Substitutions in a minibinder against a DUF3152 domain

An arginine on a loop of the DUF3152 domain-containing protein from Sediminivirga luteola offers a positive charge beside a largely uncharged binding surface. This protein, possibly one domain of a longer chain, is the target for a 64-residue minibinder that meets it with three strands, loops and a helix. All structures and binding effects here are computed, not measured.

Target sequence: MIVLAPASASALPETSEAATARTAATQTPAEVETEPIEAALGHAYRQTVTYEVITRGEITADVDEFRAQAAQTLATHYGWRTLGLLFEEVDSGGDFTLALSADAQVPSFGGACTTFYSCRSGDYVVINQDRWLNATRSWEAADGSLRDYRHMVVNHEVGHWLGHGHRGCAGPGEPAPVMMQQSKGLDGCAPNPWPLPDEQFSSNLGIERFAG

Starting binder sequence: MFKYILYEGEDGNKYLIKYEYDKDKNKIYIYFIFKKIGTYRQVSDEEMIRVAKEAKEYLLELYK

Computed backbone of the complex, before any changes:
């Protein structure tokens, strides 16, 4: 499709002034600057958390999409990044392992992992493929989107790895804590994939809770 | 060290802001902004940029 580099054929690539001028950027300085939100916040983080991605069982989901969407969730400025964390995928090893698993193999990760749901077992953060592809009926009944479900399930299981246990709905219409078992029901809360302010801590990483 | 304020924006809304002050660089780093409407709600991207800029100016003046 792109057959030739236009710069190779035109007279303008031949002038040293044109070749060395700011035309090499081809954009205004504002267009190459950092994301406005990142600049406004100050690009803050205190530590890197690494993770490896694996699959288990027969996978029909798009694994590249899974990796990209999970990375986006963990990089979002209102997710667990607010703890001062930079999450970085590595080829092997890592502080935790993010697993995309066929439902039948989810129990093989041990702990409280069962066939129907996602789970955390030790350093395994396990995403059930059927939930990833379909969410749950209760989530959809609460008008939750599949994309938000994917944010929720990644944040929920990483939240377990950070040291969080389950929470309940605080009241009708309230945003659910991310650590609520939202796959099972919302109890009148609005679906919410992001940590609430009072969830912004990690006992496993020694990151203190908002004292309010 | 993480710190928190309940900041009243120029728009009259209250925002819970998690931040750090780096005294060596005299800079404010913001980790989250939540809008208080009974409970705490996420802000839009535009609100986040606007409130971050306001709050950083306010906080830098406090640390002067």
């Amino acid at each position: 499709m792109i057959v030739l580099a236009p710069a190779s054929a035109s007279a303008l690539p031949e002038t040293s002034e044109a070749a060395t001028a700011r035309t090499a950027a081809t954009q205004t300085p504002a267009e190459v600057e950092t994301e406005p939100i990142e600049a406004a916040l100050g690009h803050a983080y205190r530590q890197t958390v690494t993770y490896e991605v694996i699959t288990r069982g027969e996978i029909t989901a798009d694994v590249d999409e899974f990796r990209a969407q999970a990375a986006q969730t963990l990089a979002t400025h209102y997710g667990w990044r607010t703890l001062g964390l930079l999450f970085e995928e590595v080829d092997s090893g890592g502080d935790f392992t993010l697993a995309l698993s066929a439902d039948a193999q989810v129990p093989s990760f041990g702990g409280a992992c069962t066939t129907f749901y996602s789970c955390r077992s030790g350093d395994y953060v396990v995403i059930n493929q059927d939930r990833w592809l379909n969410a749950t009926r209760s989530w959809e009944a609460a008008d939750g989107s599949l994309r938000d479900y994917r944010h929720m399930v990644v944040n929920h299981e990483v939240g377990h790895w950070l040291g969080h246990g389950h929470r309940g709905c605080a009241g009708p219409g309230e945003p659910a804590p991310v650590m609520m078992q939202q796959s099972k029901g919302l109890d009148g809360c609005a679906p919410n994939p992001w940590p609430l302010p009072d969830e912004q801590f990690s006992s496993n990483l020694g990151i203190e809770r908002f004292a309010g | 060290m993480f710190k928190y304020i309940l900041y009243e924006g120029e728009d009259g809304n209250k925002y819970l802001i998690k931040y750090e002050y780096d005294k060596d660089k005299n800079k404010i780093y913001i980790y989250f902004i939540f809008k208080k409407i009974g409970t705490y709600r996420q802000v839009s991207d535009e609100e986040m940029i606007r409130v971050a800029k306001e709050a950083k100016e306010y906080l830098l003046e406090l640390y002067k």

Substitutions always refer to the binder. Each variant is built on the working design, the best so far, and compared with it. At first this is the starting sequence.

There is reason to expect that F2L with I30K makes binding to the target much weaker. In the working design, loop residue F2 rests against target R46, L83 and I207. I30, in strand 3, packs against target L41 and shares a backbone hydrogen bond with it. The variant has no reliable pose. Leucine offers less surface than the ring, and lysine brings charge to a hydrophobic contact, so either could be responsible. Neither is kept.

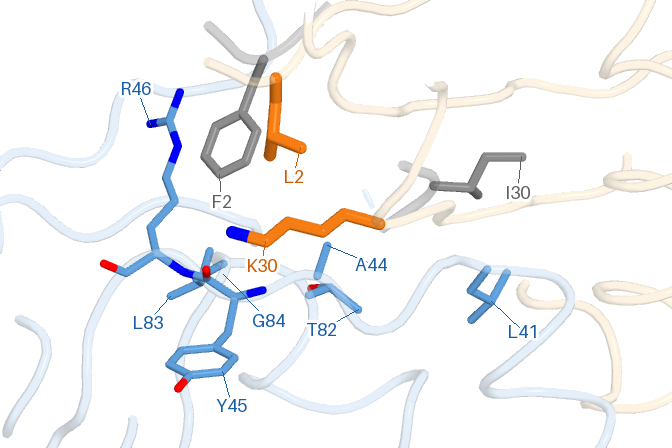
F2L and I30K overlaid on the earlier pose near target L41, R46 and L83, with old side chains gray, new ones orange and target residues blue. Each close-up shows one of several predicted models, with close polar atoms joined by dashes; a bond that most other predictions lack is treated as absent in the text.

It seems that K18S with F32I, placed in the working design, is highly unfavorable to predicted binding. K18, in strand 2, hydrogen-bonds to the backbone of target T82, while F32, in strand 3, lies against target T82 and Q200. After the change the binder cannot be placed with confidence. Serine is probably too short to replace lysine, and isoleucine lacks the flat ring, but their effects cannot be separated. Both are dropped.

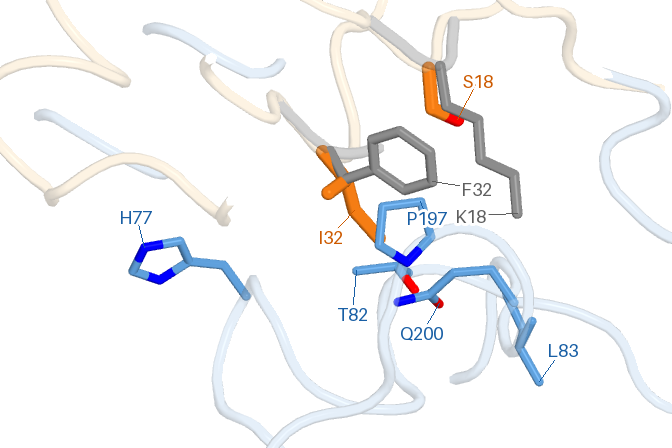
K18S and F32I overlaid on the earlier pose near target T82 and Q200.

Summary for Y4R: a predicted setback. Y4, in strand 1, packs against target F210. Arginine keeps that contact and adds a hydrogen bond to the backbone of target G212, while binder R41 gains a salt bridge with target E174. The contacts alone do not explain the decline, though an aromatic ring may suit F210 better than a flexible, charged chain. Y4 stays.

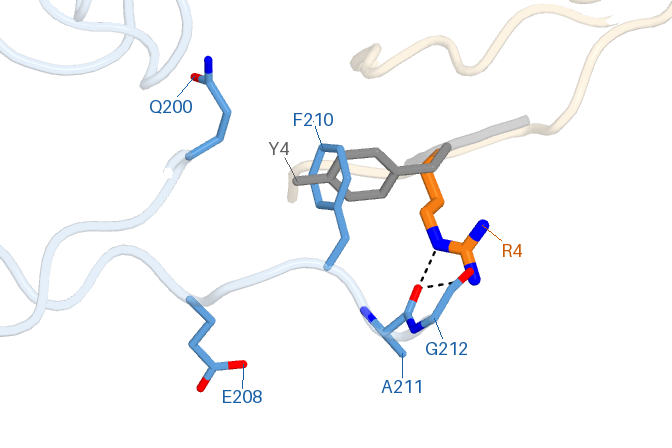
Y4R beside target F210 and G212.

Relative to the working design, E20F is predicted to bind worse. E20, in strand 2, forms a salt bridge with target R46, whereas phenylalanine finds no stable partner. The pose moves, and binder F2 loses target L83. Losing the charge pair is the likely cause, and E20 is retained.

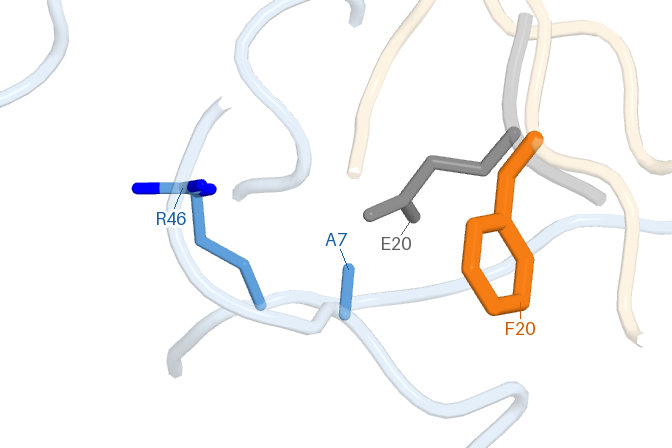
E20F with target A7 and R46.

Predicted binding to the target after L16P: reduced, tentatively. L16, in strand 2, is another hydrophobic partner of target F210, and the proline variant has no dependable pose. Proline lacks a backbone amide hydrogen and fits poorly in strands, so it may disturb the sheet as well as the contact. It is discarded.

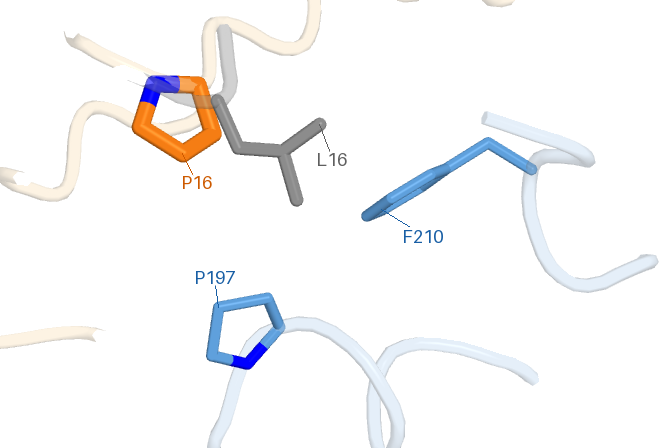
L16P near target P197 and F210.

Basically, L16I with F32Y pushes predicted binding sharply downward. The original residues pack against target F210 and against target T82 and Q200, respectively, and the variant yields no trustworthy pose. Moving a branch point and adding a hydroxyl are small changes, which suggests a close fit at one or both positions. The working design is unchanged.

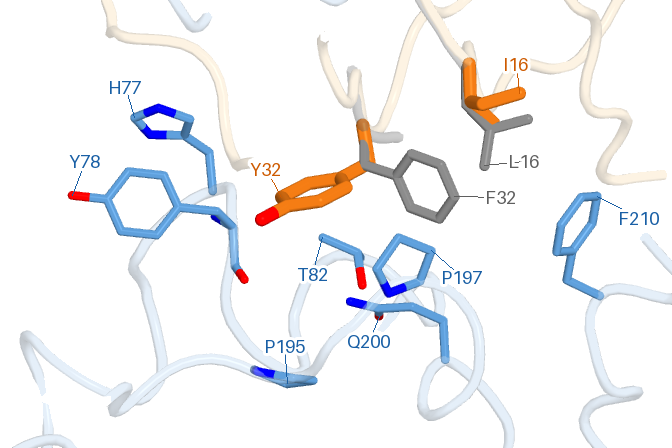
L16I and F32Y overlaid on the earlier pose near target T82, Q200 and F210.

There is reason to expect that K18H makes binding far weaker. The lysine that hydrogen-bonds to the backbone of target T82 is this time replaced alone, and that is enough to leave the pose uncertain. Histidine, like serine, is shorter and usually uncharged, so the reach and charge of lysine probably matter. K18 stays.

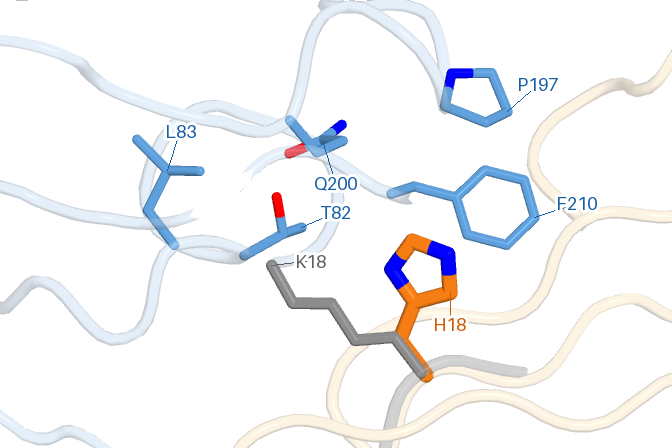
K18H overlaid on the earlier pose near target T82 and L83.

It seems that K3N, placed in the working design, is highly favorable to predicted binding. Neither lysine nor asparagine at this strand 1 position makes a lasting contact with the target. The pose shifts, however: binder Y29 now packs against target H43, and binder D45 gains a backbone hydrogen bond to target Y78. The benefit appears indirect, and the contacts do not reveal how position 3 produces it. K3N enters the working design.

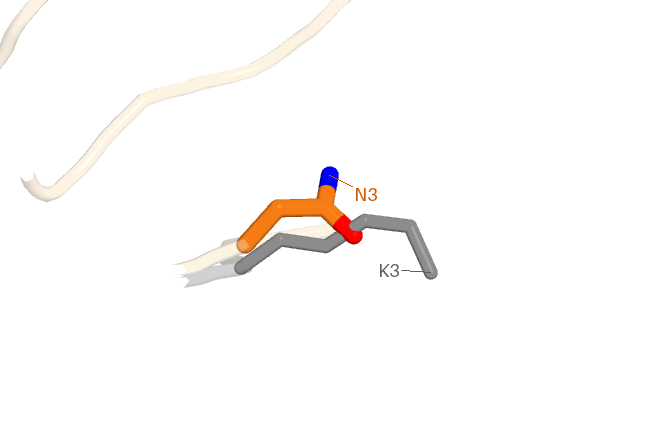
K3N, with no target residue close enough to be drawn.

Summary for F2Y with K18Y: a large predicted setback. In the working design F2 lies against target R46 and L83, and K18 still bonds to the backbone of target T82. With both tyrosines, no convincing pose emerges. Given K18H, losing the lysine could be sufficient, so the effect of a hydroxyl at position 2 remains unknown. Neither is carried forward.

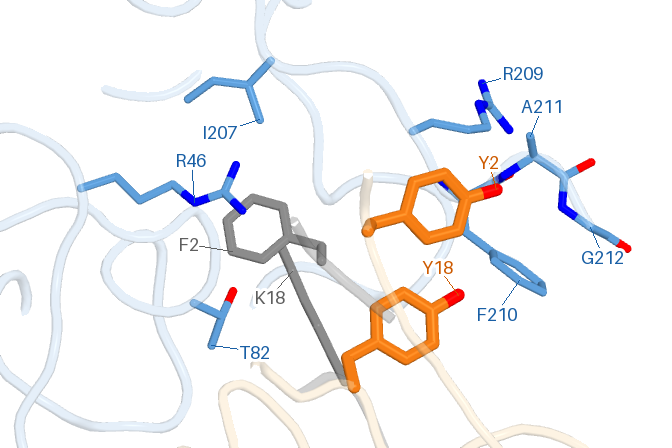
F2Y and K18Y overlaid on the earlier pose near target R46, T82 and F210.

Relative to the working design, Y40F with Q42K is predicted to bind much worse. Both positions lie in the loop before the binder's helix. Y40 packs against target P197, which phenylalanine only grazes. Q42 touches target Y78, and lysine reaches both Y78 and W194. The binder moves, its M48 gains target H77, and its D45 loses the backbone hydrogen bond to target Y78. That loss and the looser proline contact may outweigh the gains, though neither substitution is isolated. Both are set aside.

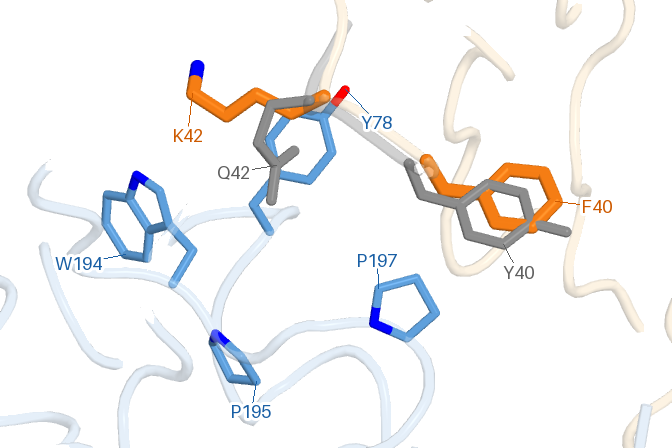
Y40F and Q42K with target Y78, W194 and P197.

Predicted binding to the target after Y7F with F34L: improved, tentatively. Position 7, in strand 1, has no steady contact before or after. In strand 3, F34 touches target L196 and P197, and leucine keeps only P197. Elsewhere, binder F2 gains target G84, binder D45 hydrogen-bonds to target H77, and binder M48 packs against that histidine. Binder F32 loses target Q200, and binder T39 loses its packing and hydrogen bond with target E174. Better seating of the helix against H77 may account for the gain, but neither substitution can take the credit alone. Both join the working design.

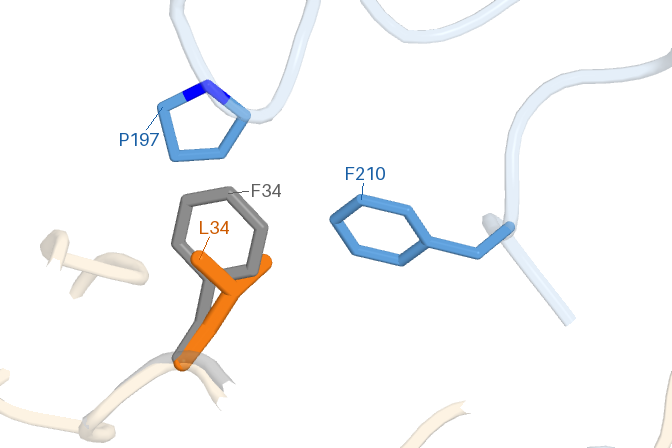
F34L near target P197 and F210, with the old binder overlaid on the new pose.

Basically, E20L with F32L pushes predicted binding steeply downward. Leucine at position 20 touches target R46 but cannot form the salt bridge, while leucine at 32 keeps the contact with target T82. In the altered pose, binder D45 gains target I37, but binder M1 loses its backbone hydrogen bond to target R46, and binder F2 and Y40 lose target G84 and P197, respectively. As with E20F, nonpolar bulk appears a poor replacement for the acid, although F32L may contribute. Neither is kept.

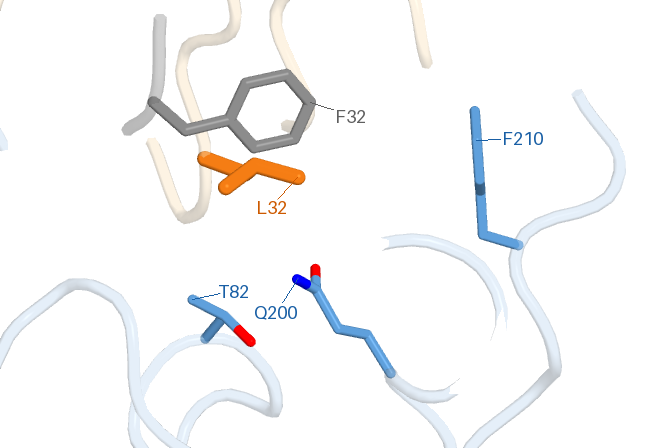
F32L with target T82, Q200 and F210.

There is reason to expect that I30Y with M48F makes binding much weaker. I30 sits against target L41 and pairs with its backbone, while M48, in the helix, fits among target I37, L41, H77 and Y78. The variant cannot be positioned reliably. Both original residues share L41, so the rigid rings may crowd that spot, separately or together. I30 and M48 stay.

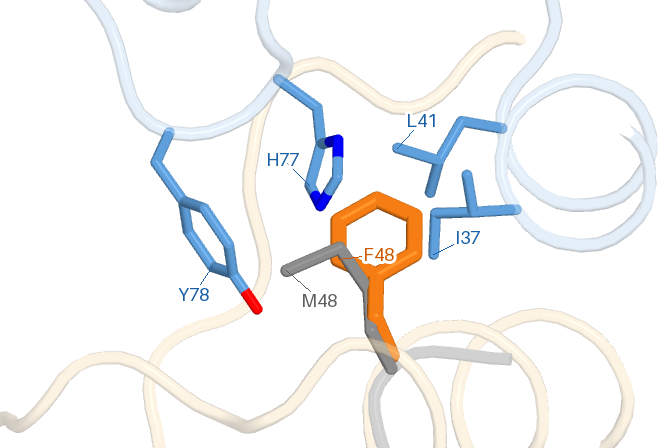
M48F overlaid on the earlier pose among target I37, L41, H77 and Y78.

It seems that L6E, placed in the working design, is unfavorable to predicted binding. This strand 1 position has no persistent target contact with either side chain. The pose changes and binder D45 gains packing against target I37, which does not explain the decline. The variant is not adopted.

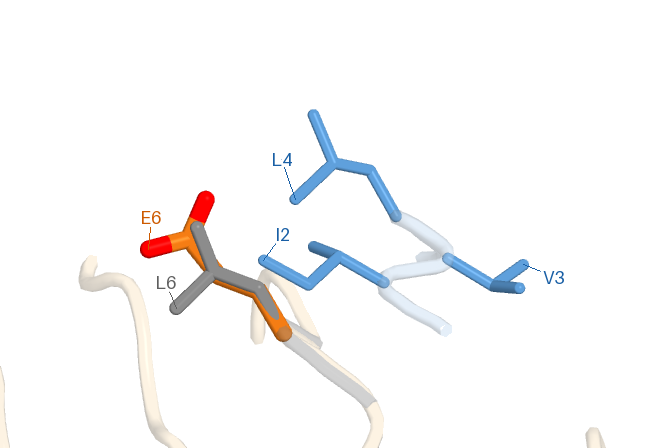
L6E near target I2, V3 and L4, with the old binder overlaid on the new pose.

Summary for L6E with L34H: a predicted improvement. E6 again makes no steady contact. Histidine at 34 keeps leucine's packing against target P197 and adds a hydrogen bond to target Q200. The pose shifts, binder R41 forms a salt bridge with target E174, and binder D45 packs against target I37. Since L6E alone fares worse, L34H is the likely source of the gain, at least alongside E6. Its small polar ring plausibly suits a spot where a proline neighbors a glutamine. Both substitutions are kept.

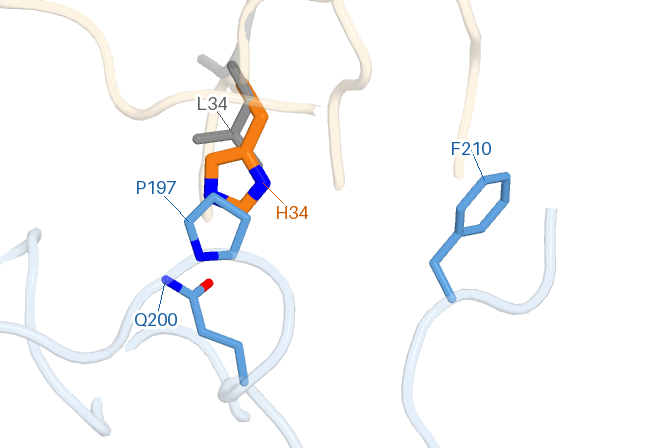
L34H with target P197, Q200 and F210.

This last variant is the best overall. It differs from the start by K3N, L6E, Y7F and F34H, has a confidently modelled interface, and is predicted to bind far better than the starting design.

Final binder sequence: MFNYIEFEGEDGNKYLIKYEYDKDKNKIYIYFIHKKIGTYRQVSDEEMIRVAKEAKEYLLELYK

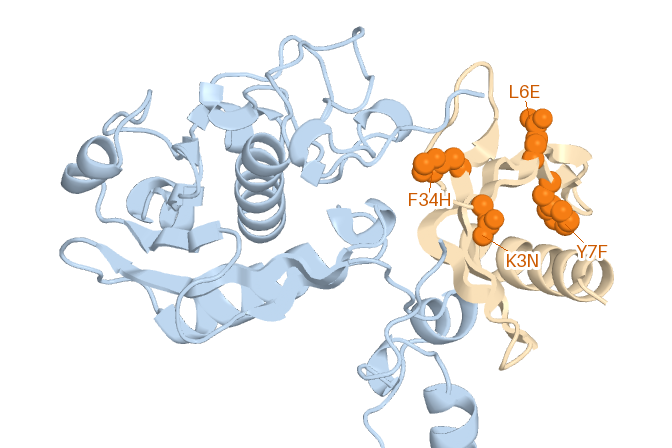
The final complex, with the target pale blue, the binder pale orange and side chains that differ from the start as orange spheres.

For this target, the predictions favor an acid at binder position 20 facing target R46, and lysine at 18 reaching the backbone of target T82. They favor tyrosine at 4 and leucine at 16 against target F210, and a side chain at 34, such as histidine, that can both pack on target P197 and hydrogen-bond to target Q200. Asparagine at 3 is favored over lysine despite making no steady contact.

The best model also pairs the backbone of binder I30 with target L41, fits a flexible M48 beside it, and hydrogen-bonds binder D45 to target H77 and Y78. Binder F2, F32 and Y40 supply rings against target R46, T82 and P197, respectively. These rings, along with I30, Q42 and M48, seem worth keeping, though they are only ever changed in pairs. The predictions argue against replacing K18, putting a nonpolar residue at 20, proline at 16 or arginine at 4, and introducing glutamate at 6 on its own. They also caution against assuming that a conservative swap is harmless or that an added contact means better predicted binding.